# Fitting an antibody to a TRASH domain

An aspartate between two closely spaced cysteines marks this site, with a helix on one side and short strands nearby. The target is a TRASH domain-containing protein from a marine sediment metagenome, possibly just one domain of it, and the binder is an antibody Fv. All structures and binding effects here come from computation, not measurement.

Target: MMPLPPNTVEVKPENKCDVCGEKNARYYNITYYIHVCGMKCFEEFIVGYNREIEEISRKLLKPDETDAVRKEKDDL

Starting Fv: VH: QVQLKQSDAELVKPGASVKISCKASGYGQYVLLRHWVKQKPEQGLDWIGYIQPYSGNTKYNEKFKDKVTLTADKSSSTASMHLNSLTSEDSAVYFCKRRQSNIDYWGQGTTLTVSS VL: DILMTQSHKFMSTSVGDRVSITCKASQDVGSFLAWYQQKPGRSPKVLIYSATKRQTGVPDRFTGSGSGTDFTLTISNVQSEDLTDYFCQQDDDAPYTFGVGTKLELK

Predicted structure:
């Protein structure tokens, strides 16, 4: 059994899992404000969360529209 | 603050198909369930189903299974509801919502009018 | 499907009064019951989740009670802005069905 992630506590299963919708949300993570049924759903959330960050970064670096302006800001 | 922005109102003819979109802002929208709700003008609310945008996993109210298809586009953080073979019974306001730890985030609603 | 029954489609009250709106489930849903408020032209807003727990930012005058099949939303010291529509919804078993609503109006 892997140790719990930081800021994760066990809770009574009174909530639905925010990731899969099942009635067995036994964990709450304080950092992300989410209820999950297990660490598989928590890891899925983290993967999706990181992809959102990566996607936002990729859009900010589009070379045809803002490249010159962005580089000037970054040199400050 | 999370916002859900839905597509504009639609006026369509019977027999057509329509797509209603729901774009989320903020983090976590890839994996948190996006629910859809139908509201007829006389105040009835029907839960349509949900999609988990990251996995593509869906659950449908059997009442809507042959009418509705839920999809999601990971790259644009947009969930969509496709309605086929439209009739006047499909005229309603459609809401998307996302729930995170007992906080509901609702879109503004999309009014669909099916008229000959 | 779990049928959610709100026995009163309309209820009349006065500002300052105490009113109770009821919701009955056709089978035991435990505490998987929410209460929503909806003002005309607006999206629903959750007031109570898990049958009894008040959502952040919802005034103390809103109280949820009950479990299993019989649920009540109580509004103490009714304000003019409370004169609108209220729905219950179960989220125990899909489809997650709603009551037809209760409209609270001025006596």
């Amino acid at each position: 059994m892997m140790p719990l992630p930081p800021n994760t506590v066990e809770v009574k299963p009174e909530n639905k899992c925010d990731v899969c919708g099942e009635k067995n949300a036994r964990y709450y993570n304080i950092t992300y404000y989410i209820h999950v049924c297990g660490m598989k759903c928590f890891e899925e959330f983290i993967v999706g969360y990181n992809r959102e960050i990566e996607e936002i970064s990729r859009k900010l670096l589009k070379p045809d529209e803002t490249d010159a302006v962005r580089k000037e800001k970054d040199d400050l | 603050q999370v916002q859900l922005k839905q597509s504009d109102a639609e006026l369509v003819k019977p027999g057509a198909s329509v797509k209603i979109s729901c774009k989320a802002s903020g983090y976590g929208q890839y994996v948190l369930l996006r629910h859809w709700v139908k509201q007829k003008p006389e105040q009835g609310l029907d839960w349509i189903g949900y999609i988990q945008p990251y996995s593509g996993n869906t659950k449908y109210n059997e009442k809507f299974k042959d009418k509705v298809t839920l999809t999601a586009d990971k790259s644009s953080s947009t969930a969509s509801m496709h309605l086929n073979s439209l009739t006047s019974e499909d005229s309603a306001v459609y809401f998307c919502k996302r729930r995170q730890s007992n906080i509901d985030y609702w879109g503004q609603g999309t009014t669909l009018t099916v008229s000959s | 499907d779990i049928l959610m029954t709100q026995s009163h489609k309309f209820m009349s009250t006065s500002v300052g009064d105490r009113v109770s709106i009821t919701c009955k489930a056709s089978q035991d849903v435990g505490s998987f019951l929410a209460w929503y408020q909806q003002k005309p032209g607006r999206s629903p807003k959750v007031l109570i989740y898990s049958a009894t727990k008040r959502q952040t930012g919802v005034p103390d005058r809103f109280t949820g009670s009950g479990s299993g099949t019989d649920f009540t939303l109580t509004i103490s010291n009714v304000q003019s802005e409370d004169l609108t529509d209220y729905f219950c919804q179960q989220d125990d078993d899909a489809p997650y069905t709603f009551g037809v609503g209760t409209k609270l109006e001025l006596k």

HC and LC denote the heavy and light chains, and numbering runs sequentially along each chain. Each mutant is built on and compared with the incumbent, the best design so far.

## CDR-H1 and the cysteine loop

The first mutant changes L to E at HC position 33, in CDR-H1, and predicted binding is weaker. The leucine only grazes target D18 through G21, and the mutant cannot be placed reliably. A carboxylate so near target D18 may be repelled.

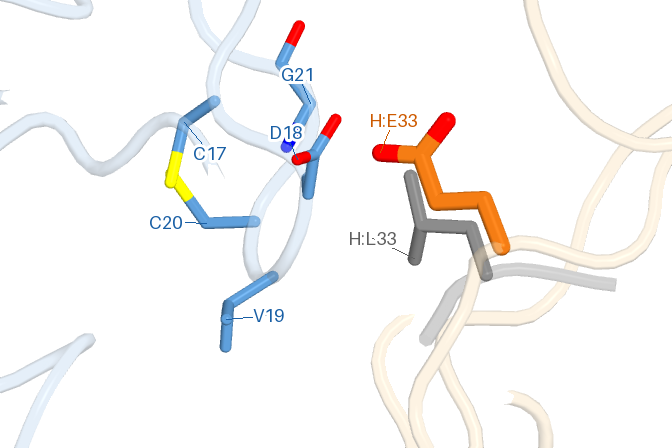
L to E at HC position 33, overlaid on the earlier pose near target C17 to G21, with the old side chain gray, the new orange and target residues blue. Each close-up shows one of several predicted models, with close polar atoms joined by dashes; only those that persist from model to model count as bonds in the text.

The next combines Y to L at HC position 30 and L to F at HC position 32, both in CDR-H1, with I to W at HC position 103 in CDR-H3. The set is computed to be unfavorable. HC L30 keeps the tyrosine's contacts with target E52, HC F32 adds target I34 to D18 and F45, and position 103 stays unengaged. HC Q52 loses its hydrogen bond to target E44, but no single substitution can be blamed.

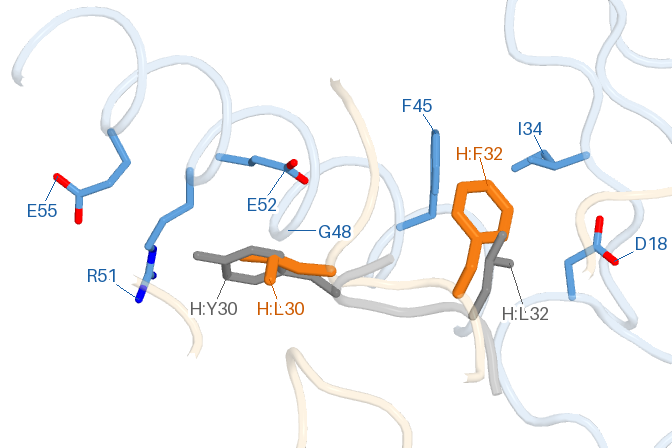
Y to L at HC position 30 and L to F at HC position 32, with target D18, I34, F45 and E52.

## The light chain's edge

Three substitutions come together: Y to R at HC position 54 (CDR-H2), F to L at LC position 32 (CDR-L1) and Y to L at LC position 49 (framework). This mutant is less likely to bind, by the model. HC Y54 lies against target E44, V47, G48 and R51, LC F32 covers target E14 to K16, and LC Y49 brushes target N15. The mutant's pose is uncertain, so losing these aromatic surfaces is only a possible cause.

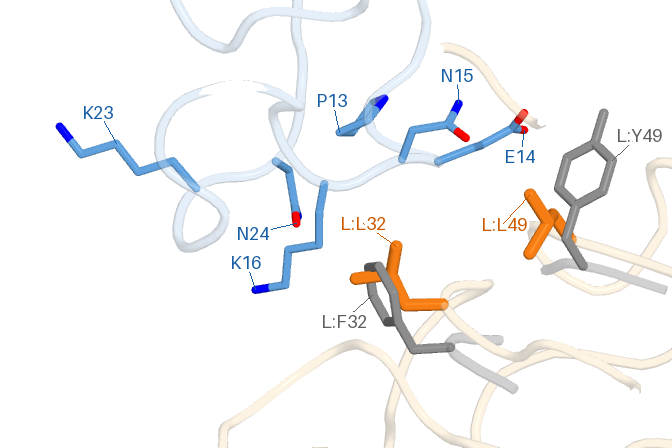
F to L at LC position 32 and Y to L at LC position 49, beside target P13 to K16.

Changing D to G at LC position 93, in CDR-L3, leaves predicted binding about level. Neither residue holds a lasting contact with the target, and the incumbent stays.

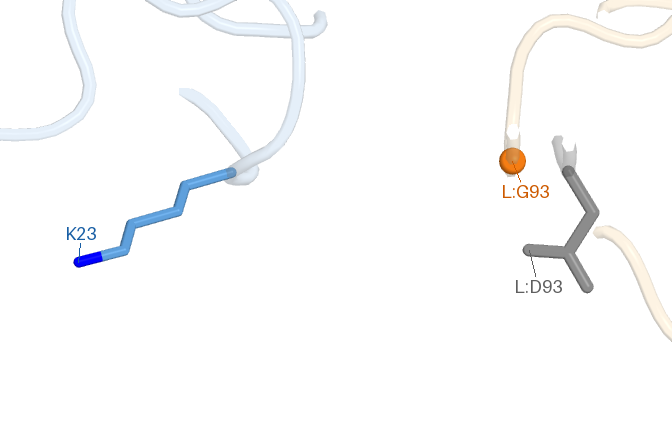
D to G at LC position 93, with target K23.

## CDR-H1 along the helix

G to E at HC position 28 is expected to hurt. The glycine's backbone hydrogen-bonds to target E52, whereas the mutant finds no dependable pose. A side chain may crowd this close approach, and an acidic one would face a like charge.

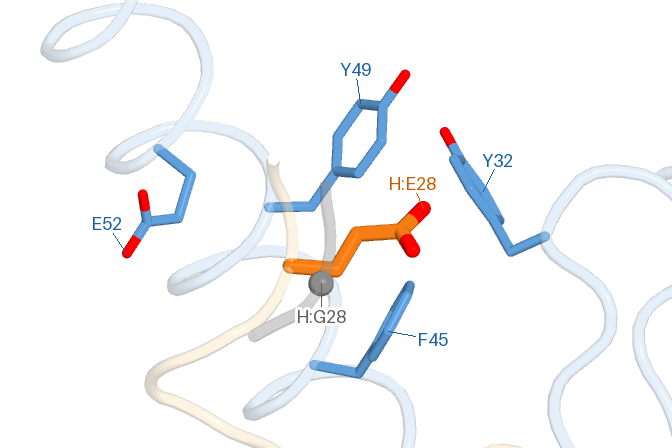
G to E at HC position 28, near target F45, Y49 and E52.

With L to R at HC position 32, the Fv is expected to be a weaker binder. The leucine rests on target D18 and F45. Arginine might seem a partner for the aspartate, but no clear pose emerges, perhaps because charge suits the neighboring phenylalanine poorly.

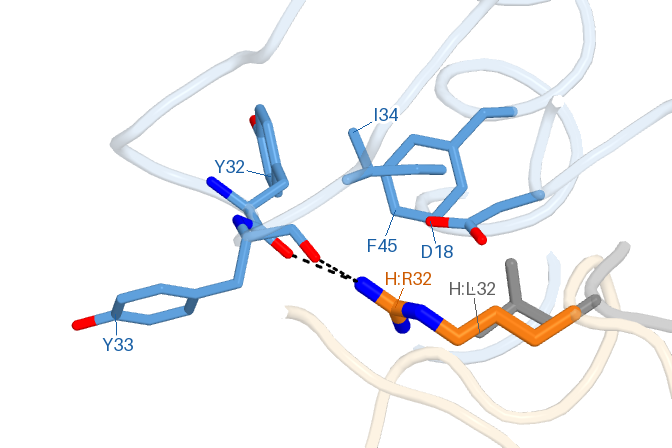
L to R at HC position 32, near target D18, I34 and F45.

Y to H at HC position 27 makes little difference to predicted binding and is not kept. The tyrosine's contacts with target Y49 and I56 disappear, as does that of HC Y54 with target R51. These contacts appear dispensable.

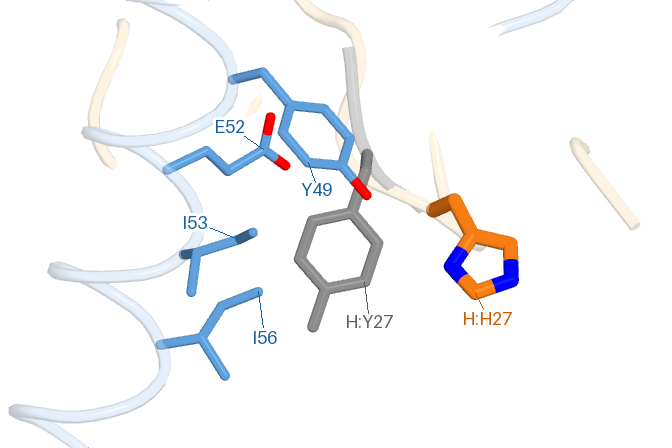
Y to H at HC position 27, facing target Y49, E52, I53 and I56.

## Around target K16 and D18

One mutant carries F to I at LC position 32, Y to K at LC position 49 and D to P at LC position 91 (CDR-L3). Predicted binding is much weaker, and the pose is unresolved. The phenylalanine over target E14 to K16 goes, along with the residues that skim N15 and K16. Proline could also distort CDR-L3, though the effects cannot be separated.

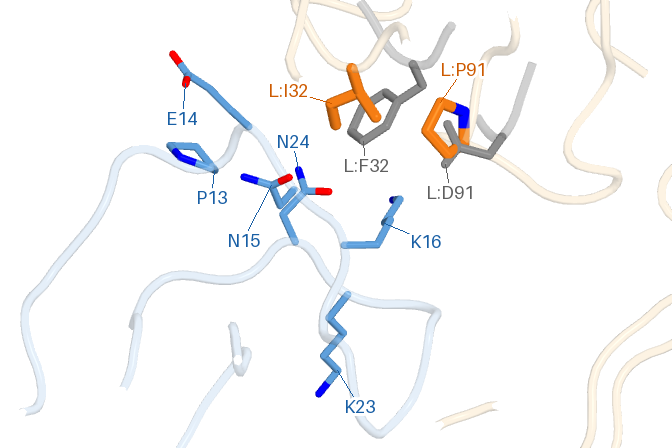
F to I at LC position 32 and D to P at LC position 91, near target P13 to K16.

Another joins Y to M at HC position 54 with R to K at HC position 99 and S to G at HC position 101, the latter two in CDR-H3. It is computed to be favorable and becomes the incumbent. HC K99 forms a salt bridge with target D18, which the arginine scarcely reached. HC G101 keeps the backbone bond to D18 and trades the serine's side-chain bonds to target Y33, I34 and H35 for backbone pairing with Y33. HC M54 retains only target G48. A closer CDR-H3 fit is plausible, but the credit belongs to the trio.

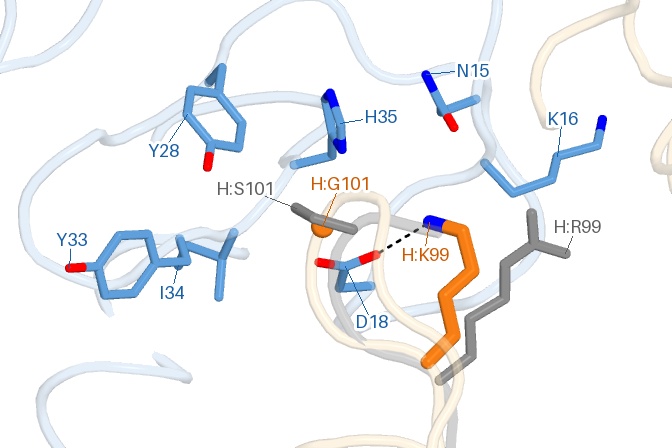
S to G at HC position 101 and R to K at HC position 99, with target D18, Y33, I34 and H35.

D to Y at LC position 92, in CDR-L3, is expected to help and is carried forward. Both residues bond to target K16 through their backbone, so the explanation may be indirect. HC L33 and HC Y50 settle against target V19 and G21, while some contacts lapse, including the bond from HC S75 to target K59.

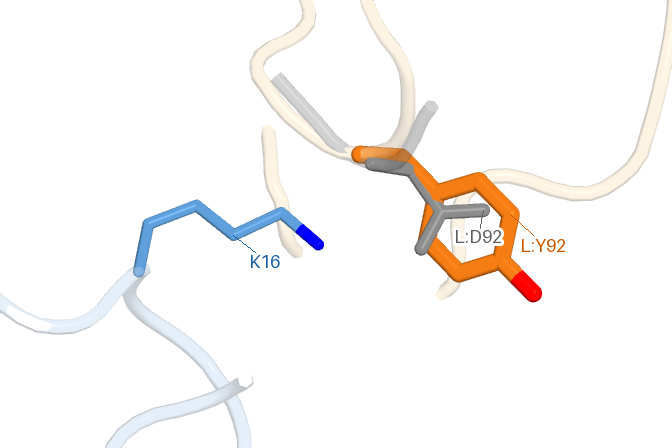
D to Y at LC position 92, beside target K16.

## The helix and the E14 loop

Y to L at HC position 27 and G to I at HC position 28 accompany S to R at LC position 50 (CDR-L2). The mutant is far less likely to bind, by the model, and has no trustworthy pose. In the incumbent, HC Y27 meets target Y49, I53 and I56, HC G28 bonds to target E52, and LC S50 touches target E14 and bonds to N15. Crowding at position 28 would fit the earlier glutamate result, but is not isolated here.

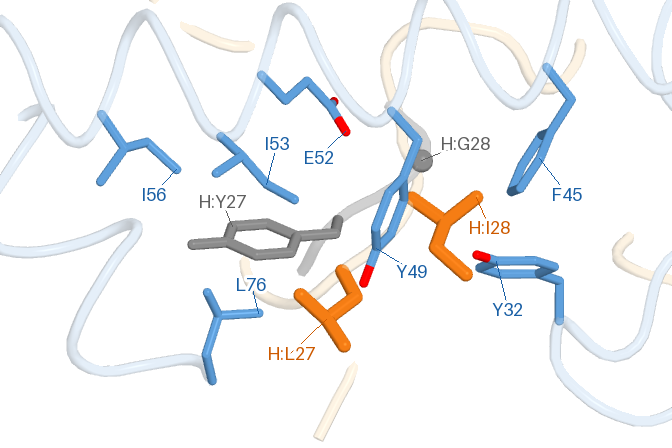
Y to L at HC position 27 and G to I at HC position 28, overlaid on the earlier pose near target Y49, E52, I53 and I56.

S to N at LC position 50 is computed to be roughly neutral and is set aside. Asparagine preserves the hydrogen bond to target N15 and adds one to the E14 backbone, so either small polar residue seems to serve.

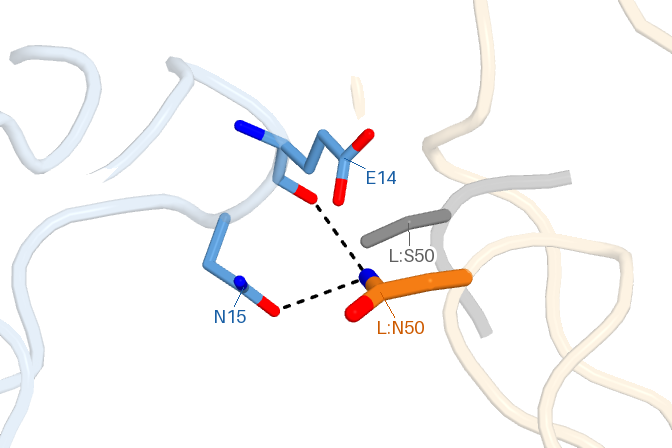
S to N at LC position 50, with target E14 and N15.

After Y to G at HC position 27, predicted binding is essentially unchanged, and the incumbent stands. Glycine only skims target Y49 and E52, and HC Q52 loses its bond to target E44. As with histidine, the tyrosine's broad contact appears to contribute little.

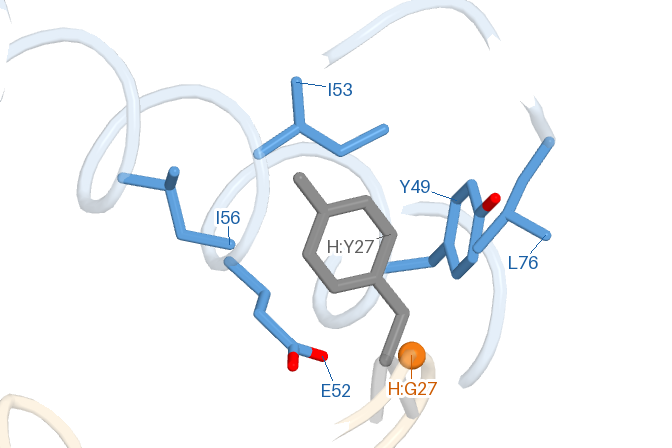
Y to G at HC position 27, opposite target Y49, I53 and I56.

## The strands and their flanks

G to D at HC position 101 is expected to hurt greatly. The aspartate keeps the backbone bond to target D18 and engages target Y28 and Y33, but backbone bonds to Y33 and H35 vanish. HC L33 and HC Y50 also lose contacts with target V19 to G21. Serine was accommodated here, so the added size and a charge near D18 probably unsettle the fit.

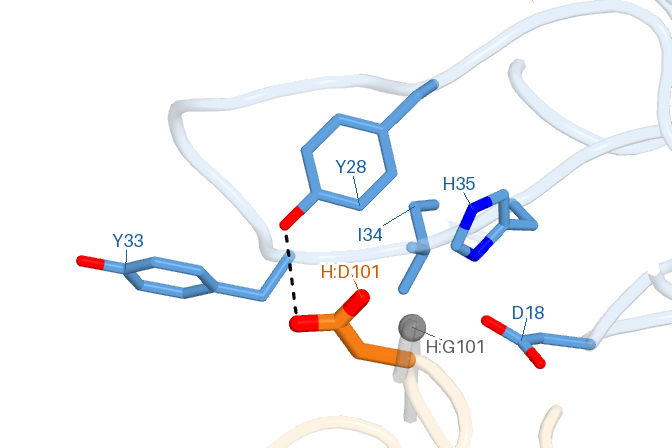
G to D at HC position 101, among target D18, Y28, Y33 and H35.

With Q to N at HC position 29, in CDR-H1, predicted binding is stronger, giving a new incumbent. Asparagine keeps the backbone bond to target E52 and adds a side-chain bond, suggesting that the shorter amide is better placed. HC Y30 gives up its own backbone bond to E52, while HC S75 regains target K59.

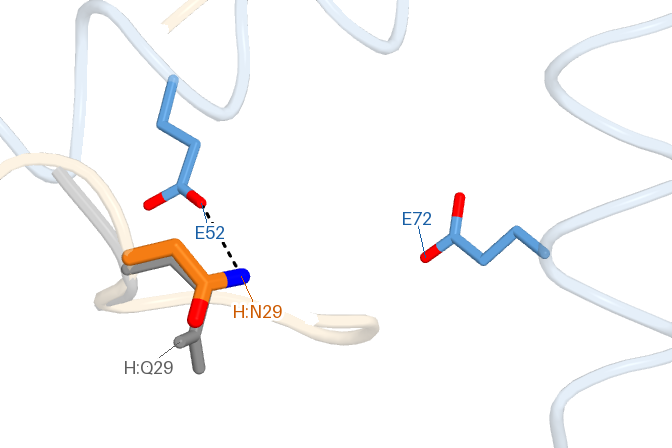
Q to N at HC position 29, beside target E52.

F to W at LC position 32 is computed to be strongly unfavorable. Tryptophan keeps the contacts with target P13, E14, N15 and N24, reaches K16 and bonds to the P13 backbone. However, LC S31 loses target E14, LC S50 its bond to target N15, and HC Q100 its contact with target Y33. The larger ring may displace its neighbors.

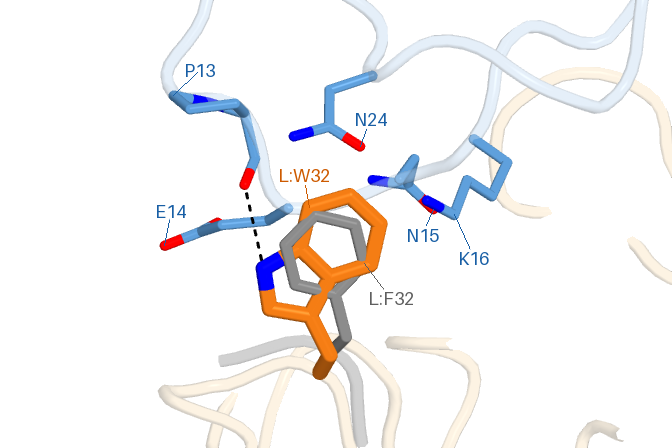
F to W at LC position 32, against target P13 to K16 and N24.

## The complete interface

The best design overall carries HC N29, M54, K99 and G101 with LC Y92. It is expected to be a much stronger binder than the starting Fv, although its modelled interface is only moderately certain.

Final Fv: VH: QVQLKQSDAELVKPGASVKISCKASGYGNYVLLRHWVKQKPEQGLDWIGYIQPMSGNTKYNEKFKDKVTLTADKSSSTASMHLNSLTSEDSAVYFCKRKQGNIDYWGQGTTLTVSS VL: DILMTQSHKFMSTSVGDRVSITCKASQDVGSFLAWYQQKPGRSPKVLIYSATKRQTGVPDRFTGSGSGTDFTLTISNVQSEDLTDYFCQQDYDAPYTFGVGTKLELK

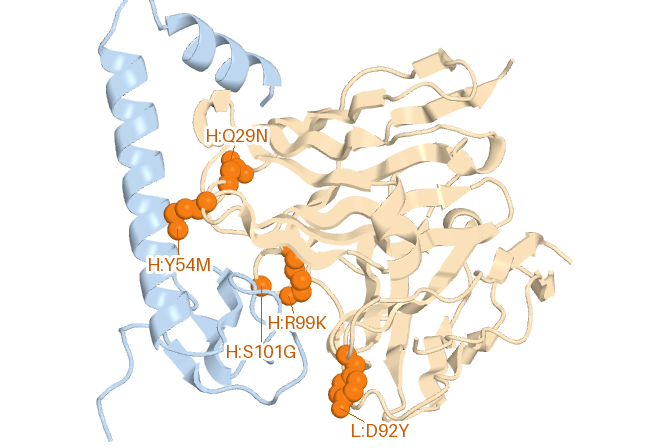
The final complex, with the target pale blue, the binder pale orange and side chains that differ from the start as orange spheres.

At target D18 and the adjoining strand, the predictions favor lysine at HC 99 and glycine at HC 101, gained together with methionine at HC 54. Along the helix they favor glycine at HC 28 and a short amide at HC 29 for target E52, plus leucine at HC 32 against target F45. On the target's P13 to K16 loop, they favor phenylalanine at LC 32, a small polar residue at LC 50 and tyrosine at LC 92. HC 27 and LC 93 appear tolerant.

They disfavor acidic side chains at HC 28, 33 and 101, arginine at HC 32 and tryptophan at LC 32. On this target, extra contacts are not expected to help when they cost the neighboring residues their fit.